# Nanobody substitutions against a bacterial transposase

A tryptophan on one of the target's strands was the most distinctive residue at this site on a bacterial transposase, amid other strands, loops and a helix. The binder was a 116-residue nanobody. All structures and binding outcomes described here were predicted, and none was measured.

Target sequence: MLSFTGALKVYAAMEPQDMRKSFNGLAAVVQEHLGGDPYQGALYLFTNKRRNRLKILFWDGTGLWVAAKRLEQGCFSWPQPSRSGQKRLSLTPEALALLTDGVDLKGAKMRPWYERE

Starting nanobody: EVKLVESGGGLVQPGGSLRLSCAASGSTSRMILMGWYRQTPGKQRDLVADITPGGGTYYGDSVKGRFTISRDNTKNTVYLQMNSLKPEDTAVYYCYGLSVSSNSYWGQGTQVTVSS

Predicted starting complex, target first:
């Protein structure tokens, strides 16, 4: 079969979250505040007020996962809402890669490759 | 520590096919996302294809319908089947992985050359 099935969807939550939330807490945010379904296989990204922590909630077909990263220095360059009151932003997979490496998405002509020695 | 190892690159005639493989080895970290980027000299890396454990896929417009990404359910291994290859597909192909620790990993790259 040459056609693909199932489109990858990636969403960033615009409002910061308490990073003590885990599986049920973040799934509730998706359902109640982001208008999403945490069990459809999309990736949902969350940060705290300081933007030094990242959590990714996703369903892999058999279970919910919460992946977590803490920056030891600096902050994630979290995307800005394009409209007042926007709760989530759809990201391309390229934007996901840039965000997790800490590159500013708004000014993303600077690629992660330039940071390698 | 995760290490990504690509294989399957090489020289092929236009219209031919190649199959790339990327195996994640090292630590037991599971990958949230694995995929392929490609780079020609003097250009930035372009996304070719991505896949999640749940089977969600993404393809760049220039390869859609010709390339197929797949994942081995029992291994941290992804495959890229490249059919109907064109000279424009000539590039270094890099495996990419995002781990459950939310760290990004890149392979060293494998050369694909499409030339008559």
């Amino acid at each position: 079969m040459l056609s693909f099935t199932g489109a990858l969807k990636v969403y960033a939550a615009m409002e910061p979250q308490d990073m003590r939330k885990s599986f049920n807490g973040l799934a509730a945010v998706v359902q109640e505040h982001l208008g999403g379904d945490p069990y459809q296989g999309a990736l949902y990204l969350f940060t705290n007020k300081r933007r030094n922590r990242l959590k990714i909630l996703f369903w892999d077909g058999t279970g919910l996962w919460v992946a977590a990263k803490r920056l030891e220095q600096g902050c994630f360059s979290w995307p800005q809402p394009s409209r007042s009151g926007q709760k989530r932003l759809s990201l391309t997979p390229e934007a996901l890669a840039l965000l997790t490496d800490g590159v500013d998405l708004k000014g993303a002509k600077m690629r992660p490759w330039y940071e390698r020695e | 520590e995760v290490k990504l190892v690509e294989s399957g690159g090489g020289l092929v005639q236009p219209g031919g096919s190649l199959r790339l493989s990327c195996a994640a080895s090292g630590s037991t970290s599971r990958m949230i996302l694995m995929g392929w980027y490609r780079q020609t000299p003097g250009k930035q890396r372009d996304l070719v294809a991505d896949i999640t454990p749940g089977g969600g896929t993404y393809y760049g417009d220039s390869v859609k319908g010709r390339f197929t990404i797949s994942r081995d359910n029992t291994k941290n291994t992804v495959y890229l089947q490249m059919n109907s290859l064109k000279p424009e597909d000539t590039a270094v192909y890099y495996c990419y992985g995002l781990s459950v620790s939310s760290n990004s990993y890149w392979g060293q790259g494998t050369q694909v050359t499409v030339s008559s």

Residues were numbered sequentially along each chain, without an antibody numbering scheme. The starting design, which had no reliable pose, served as the first running best.

## L98N and S104W

The CDR3 substitutions L98N and S104W were together inferior to the start by the score. Neither design docked convincingly, so contacts offered no explanation.

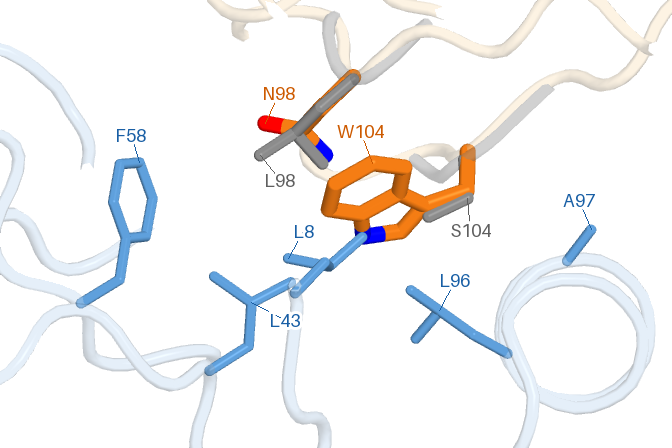
L98N and S104W near target L8, F58 and L96, with the old binder overlaid on the new pose, old side chains gray, new ones orange and target residues blue. In every panel, a dashed line is a polar contact in that particular model; the text goes by what most predictions agree on, which may be fewer bonds.

## V100N

V100N, also in CDR3, scored as inferior. It replaced a branched hydrocarbon with a polar amide, but the pose remained too uncertain to interpret.

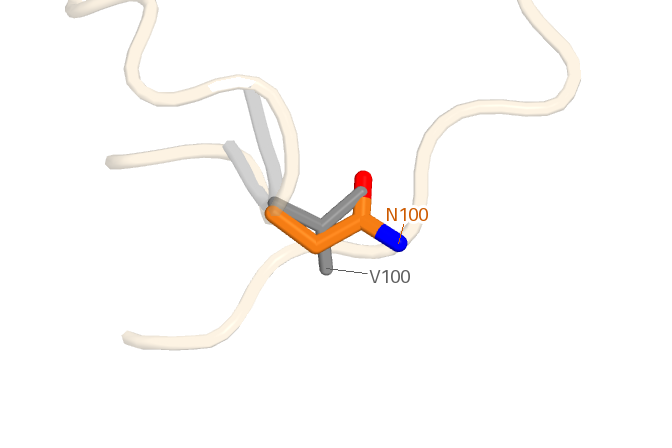
V100N, overlaid on the new pose, with no target residue near enough to draw.

## S102A

S102A was superior by the score and became the running best. A credible pose emerged, with the CDR3 alanine against target A67, A68 and K69. Removing the hydroxyl probably suited this largely nonpolar stretch of strand.

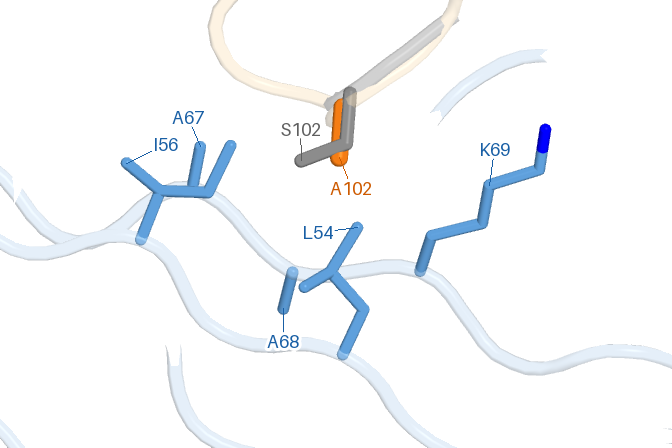
S102A beside target A67, A68 and K69.

## T57V and S99I

T57V in CDR2 with S99I in CDR3 left the score about level and was not kept. The pose changed. Binder T57 had formed backbone hydrogen bonds with target G6 and L8, whereas valine only grazed A7. Binder S99 had brushed target A67, and isoleucine found no lasting partner.

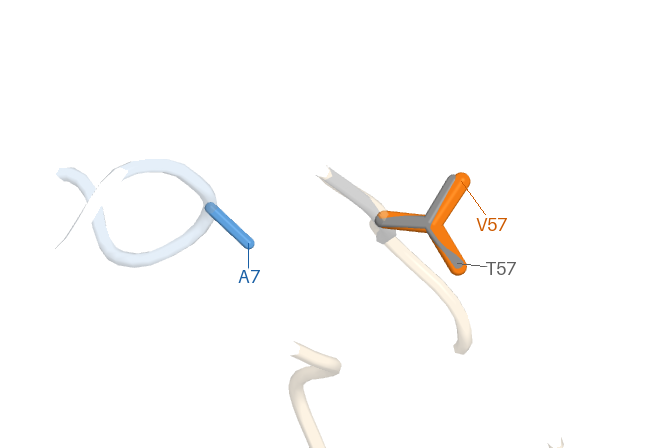
T57V near target A7, overlaid on the new pose.

## G54K and N103M

The score rated G54K with N103M far inferior. No reliable pose remained. In CDR2, G54 had lain lightly against target D60, while in CDR3, N103 had hydrogen-bonded to target K69. Crowding by lysine or the loss of that bond could have been responsible.

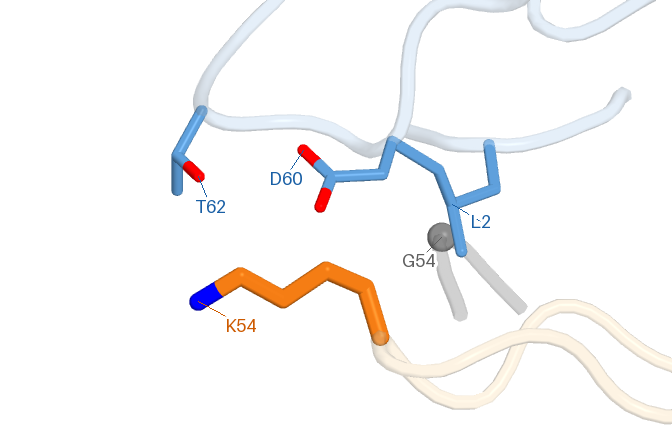
G54K near target L2, D60 and T62.

## G56I and S101E

G56I with S101E proved superior, and both were carried forward. Binder G56 in CDR2 had only skimmed target G6, but isoleucine packed against F4 and G41. Binder residue 101 stayed in faint contact with target A68 and K69. The new packing was the more visible explanation, although the pair could not be separated here.

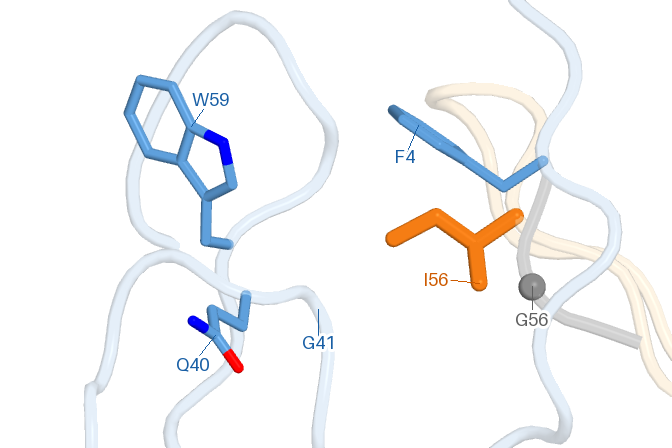
G56I among target F4, Q40 and G41.

## P53F

By the score, P53F was superior and became the running best. The CDR2 proline had scarcely reached target F58 and D60. Phenylalanine rested on both and on W65, plausibly covering more aromatic surface. Binder A102 also gained packing on target A68.

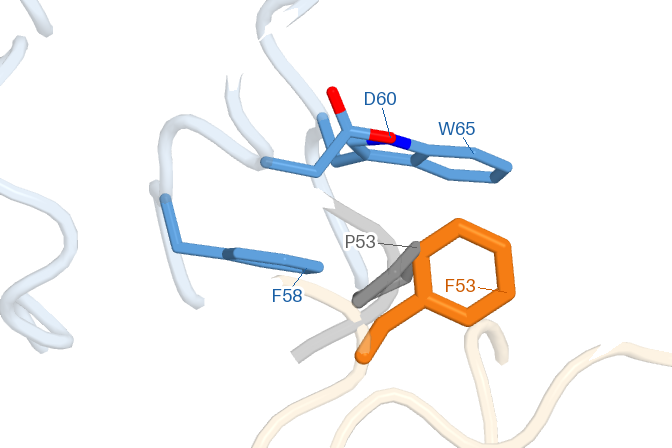
P53F against target F58, D60 and W65.

## E101L

E101L gave an inferior variant. The pose changed, and the CDR3 leucine lost even the glutamate's light contact with target A68 and K69. The negative charge may have helped near that lysine, though no salt bridge was seen.

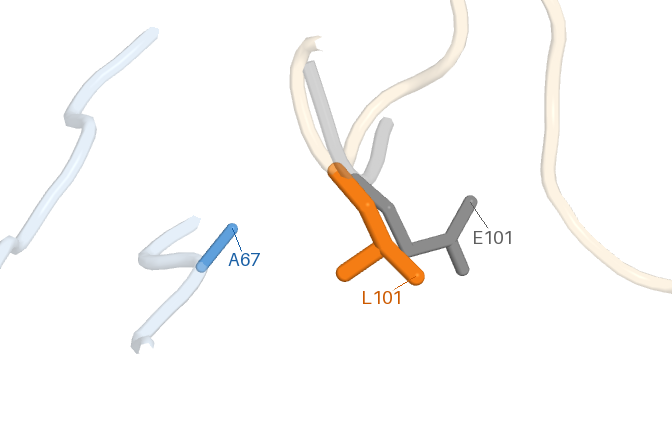
E101L near target A67, overlaid on the new pose.

## L98T and S104I

L98T with S104I was far inferior by the score. The binder no longer had a dependable pose. Its L98 had packed against target T100, and its S104 had hydrogen-bonded to target D101. Threonine offered less nonpolar surface and isoleucine lacked a hydroxyl, so either could have weakened the hold on the helix.

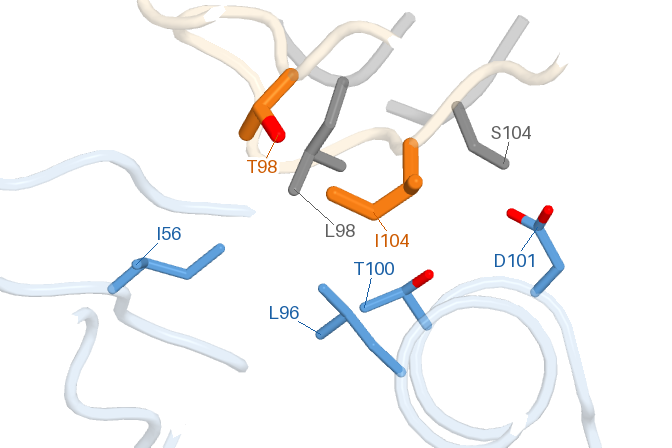
L98T and S104I near target L96, T100 and D101.

## L98M and S99F

Pairing L98M with S99F also scored as far inferior. Binder residue 98 switched from target T100 to target I56, while phenylalanine at 99 only brushed target A67, as serine had. Lost helix packing or poorly accommodated bulk may have contributed.

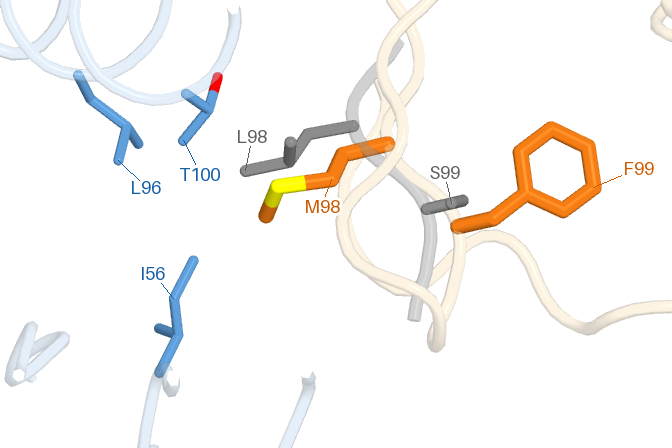
L98M and S99F near target I56, L96 and T100.

## F53P and Y58I

F53P with Y58I was superior by the score, and both were kept. The restored proline packed on target F58 and W65 but gave up D60. Binder Y58 in CDR2 had rested on target P93, and isoleucine added A7 and L8. Binder Y37 gained a hydrogen bond to the target P93 backbone, and binder A102 packed on target K69. Since proline had earlier trailed phenylalanine, Y58I was the likelier contributor, though it was never tested alone.

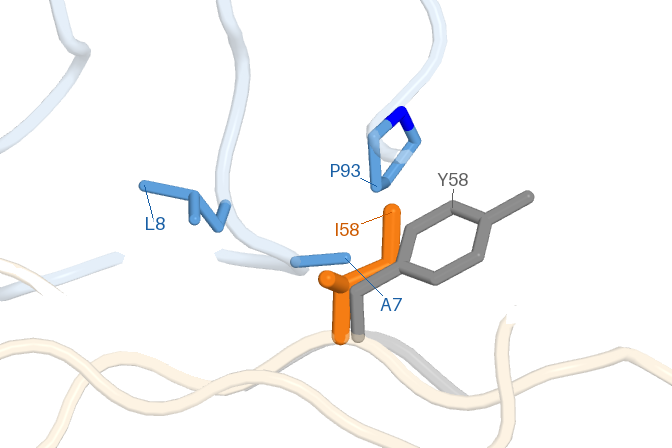
Y58I beside target A7, L8 and P93.

## V100S

V100S came out far inferior. Serine preserved the backbone hydrogen bonding to target A68 but lost valine's packing on W65. Binder I56, A102 and W106 also lost interactions with target F4, K69 and D101, respectively. The valine side chain apparently helped seat the wider interface.

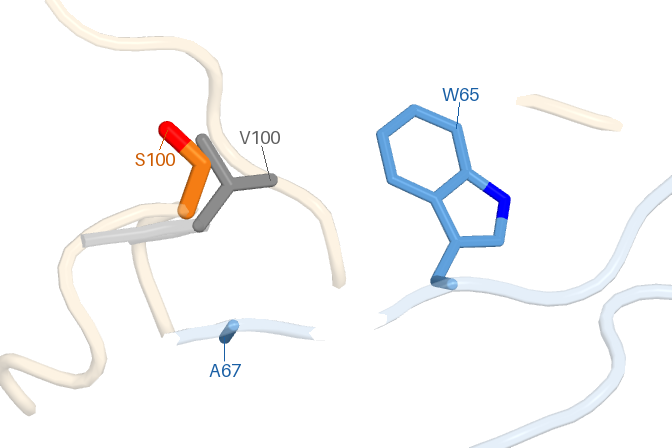
V100S near target W65 and A67.

## I56R

The score placed I56R far below the running best. Binder I56 had nestled against target F4, L8 and G41, and arginine retained only F4. Binder S104 gained a hydrogen bond to target T100, but binder I58 left target A7 and binder W106 lost its bond to target D101. A long, charged side chain seemed ill suited to this nonpolar patch.

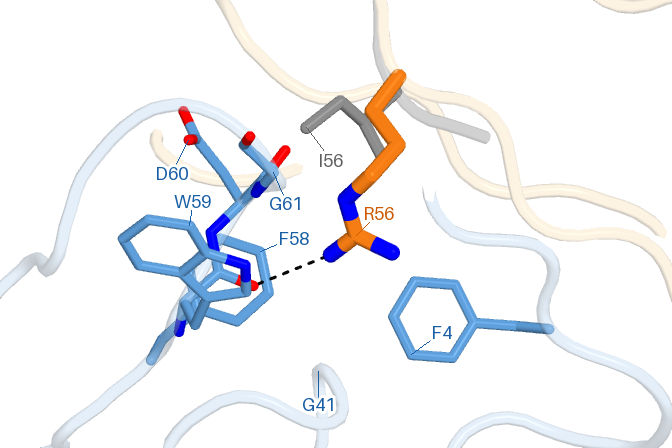
I56R near target F4, G41 and D60, overlaid on the new pose.

## I56S

I56S was inferior by the score. Serine traded the packing on target F4, L8 and G41 for a hydrogen bond to the target S3 backbone. Binder I58 and A102 lost their packing on target A7 and K69, respectively. As with arginine, polarity appeared a poor substitute for hydrophobic fit.

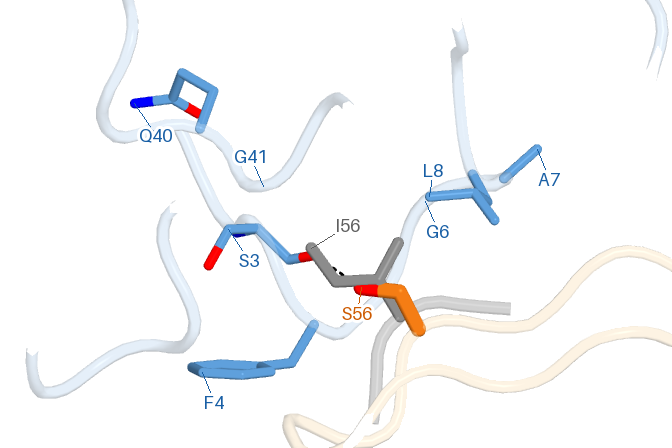
I56S near target S3, F4, L8 and G41.

## P53I

P53I scored as superior and became the running best. Isoleucine met the same target residues as proline, F58 and W65, while binder I32 lost packing on target I56 and binder A102 on target K69. The contacts did not explain the gain, though a closer fit to the rings was possible.

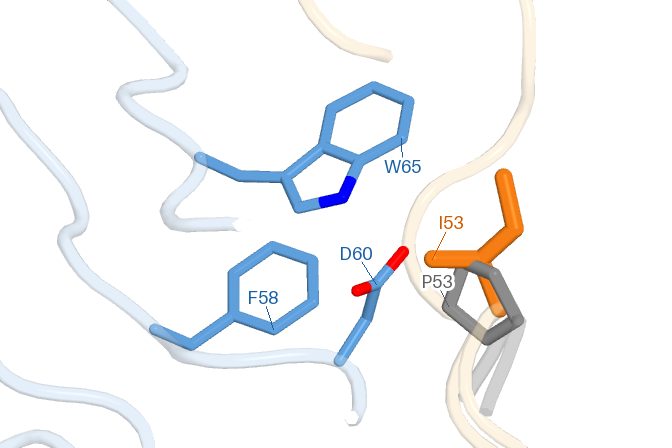
P53I beside target F58, D60 and W65.

## L33R and G54A

Together, L33R and G54A were far inferior by the score. In CDR1, L33 had lightly touched target L8, L43 and L96, whereas arginine packed on target F58 and hydrogen-bonded to the G41 backbone. Binder G54 had grazed target F4 and D60, and alanine pressed on D60.

The pose shifted. Binder R45 formed a salt bridge with target E94, and binder D46 moved away from that like charge, but binder Y37 lost its hold on target P93 and E94. Burying a charge among leucines may have outweighed the new contacts, although the alanine could also have mattered.

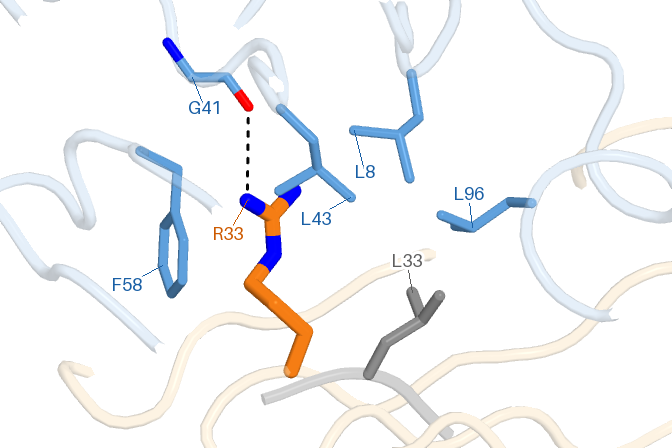
L33R among target L8, G41, L43, F58 and L96.

## A102K

A102K yielded a far inferior variant. The CDR3 alanine had packed against target L54, and with lysine no trustworthy pose remained. The longer side chain probably lacked room, and its charge may have been unwelcome near target K69.

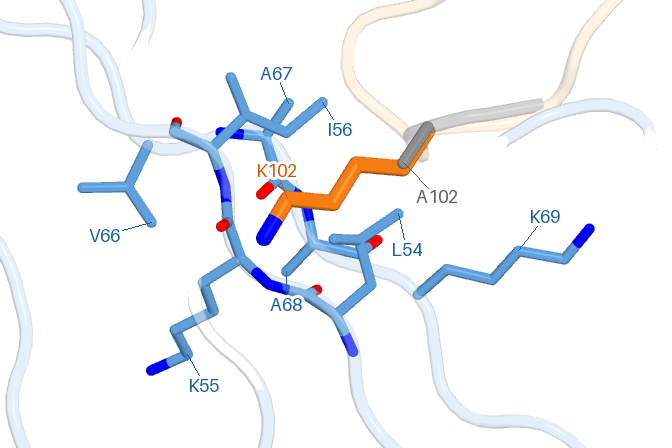
A102K, laid onto the earlier pose, near target L54, A67 and K69.

## The resulting design

The best design overall carried P53I, G56I, Y58I, S101E and S102A. It was far superior to the start by the score, and its interface was predicted with confidence.

Final nanobody: EVKLVESGGGLVQPGGSLRLSCAASGSTSRMILMGWYRQTPGKQRDLVADITIGGITIYGDSVKGRFTISRDNTKNTVYLQMNSLKPEDTAVYYCYGLSVEANSYWGQGTQVTVSS

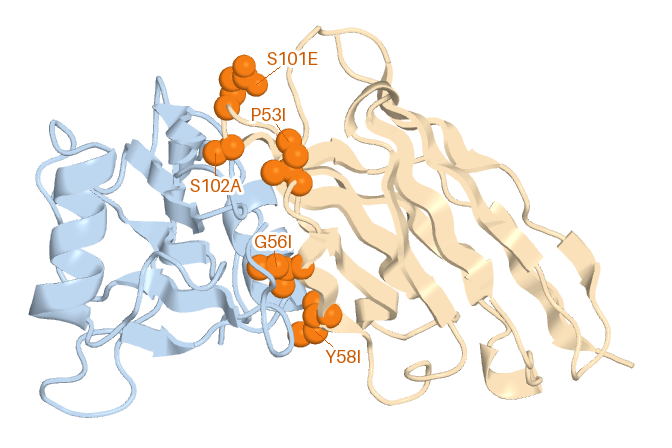
The final complex, with the target pale blue, the binder pale orange and side chains differing from the start as orange spheres.

## What the predictions favored

The predictions favored branched hydrophobic side chains on the target's nonpolar surfaces. Binder I32 and I53 covered target F58 and W65, with binder V100 also on W65. Binder I56 fitted target F4, L8 and G41, and binder I58 spanned target A7, L8 and P93. Position 102 did best with a small alanine, and glutamate outscored leucine at 101.

Backbone hydrogen bonds joined binder T57 to target L8 and binder V100 to target A68, while the binder N103 amide suited target K69. Along the target helix, binder Y37 and L47 met P93 and E94, and binder Y96, L98, S104 and W106 engaged the stretch containing A97, T100 and D101 through packing and hydrogen bonds. Binder D46 remained close to the like charge of target E94.

The predictions disfavored polar replacements at binder positions 56 and 100 and lysine at 102. Changes at 33, 54, 98, 103 and 104 also fared poorly, but only ever in pairs, which left their individual requirements less certain.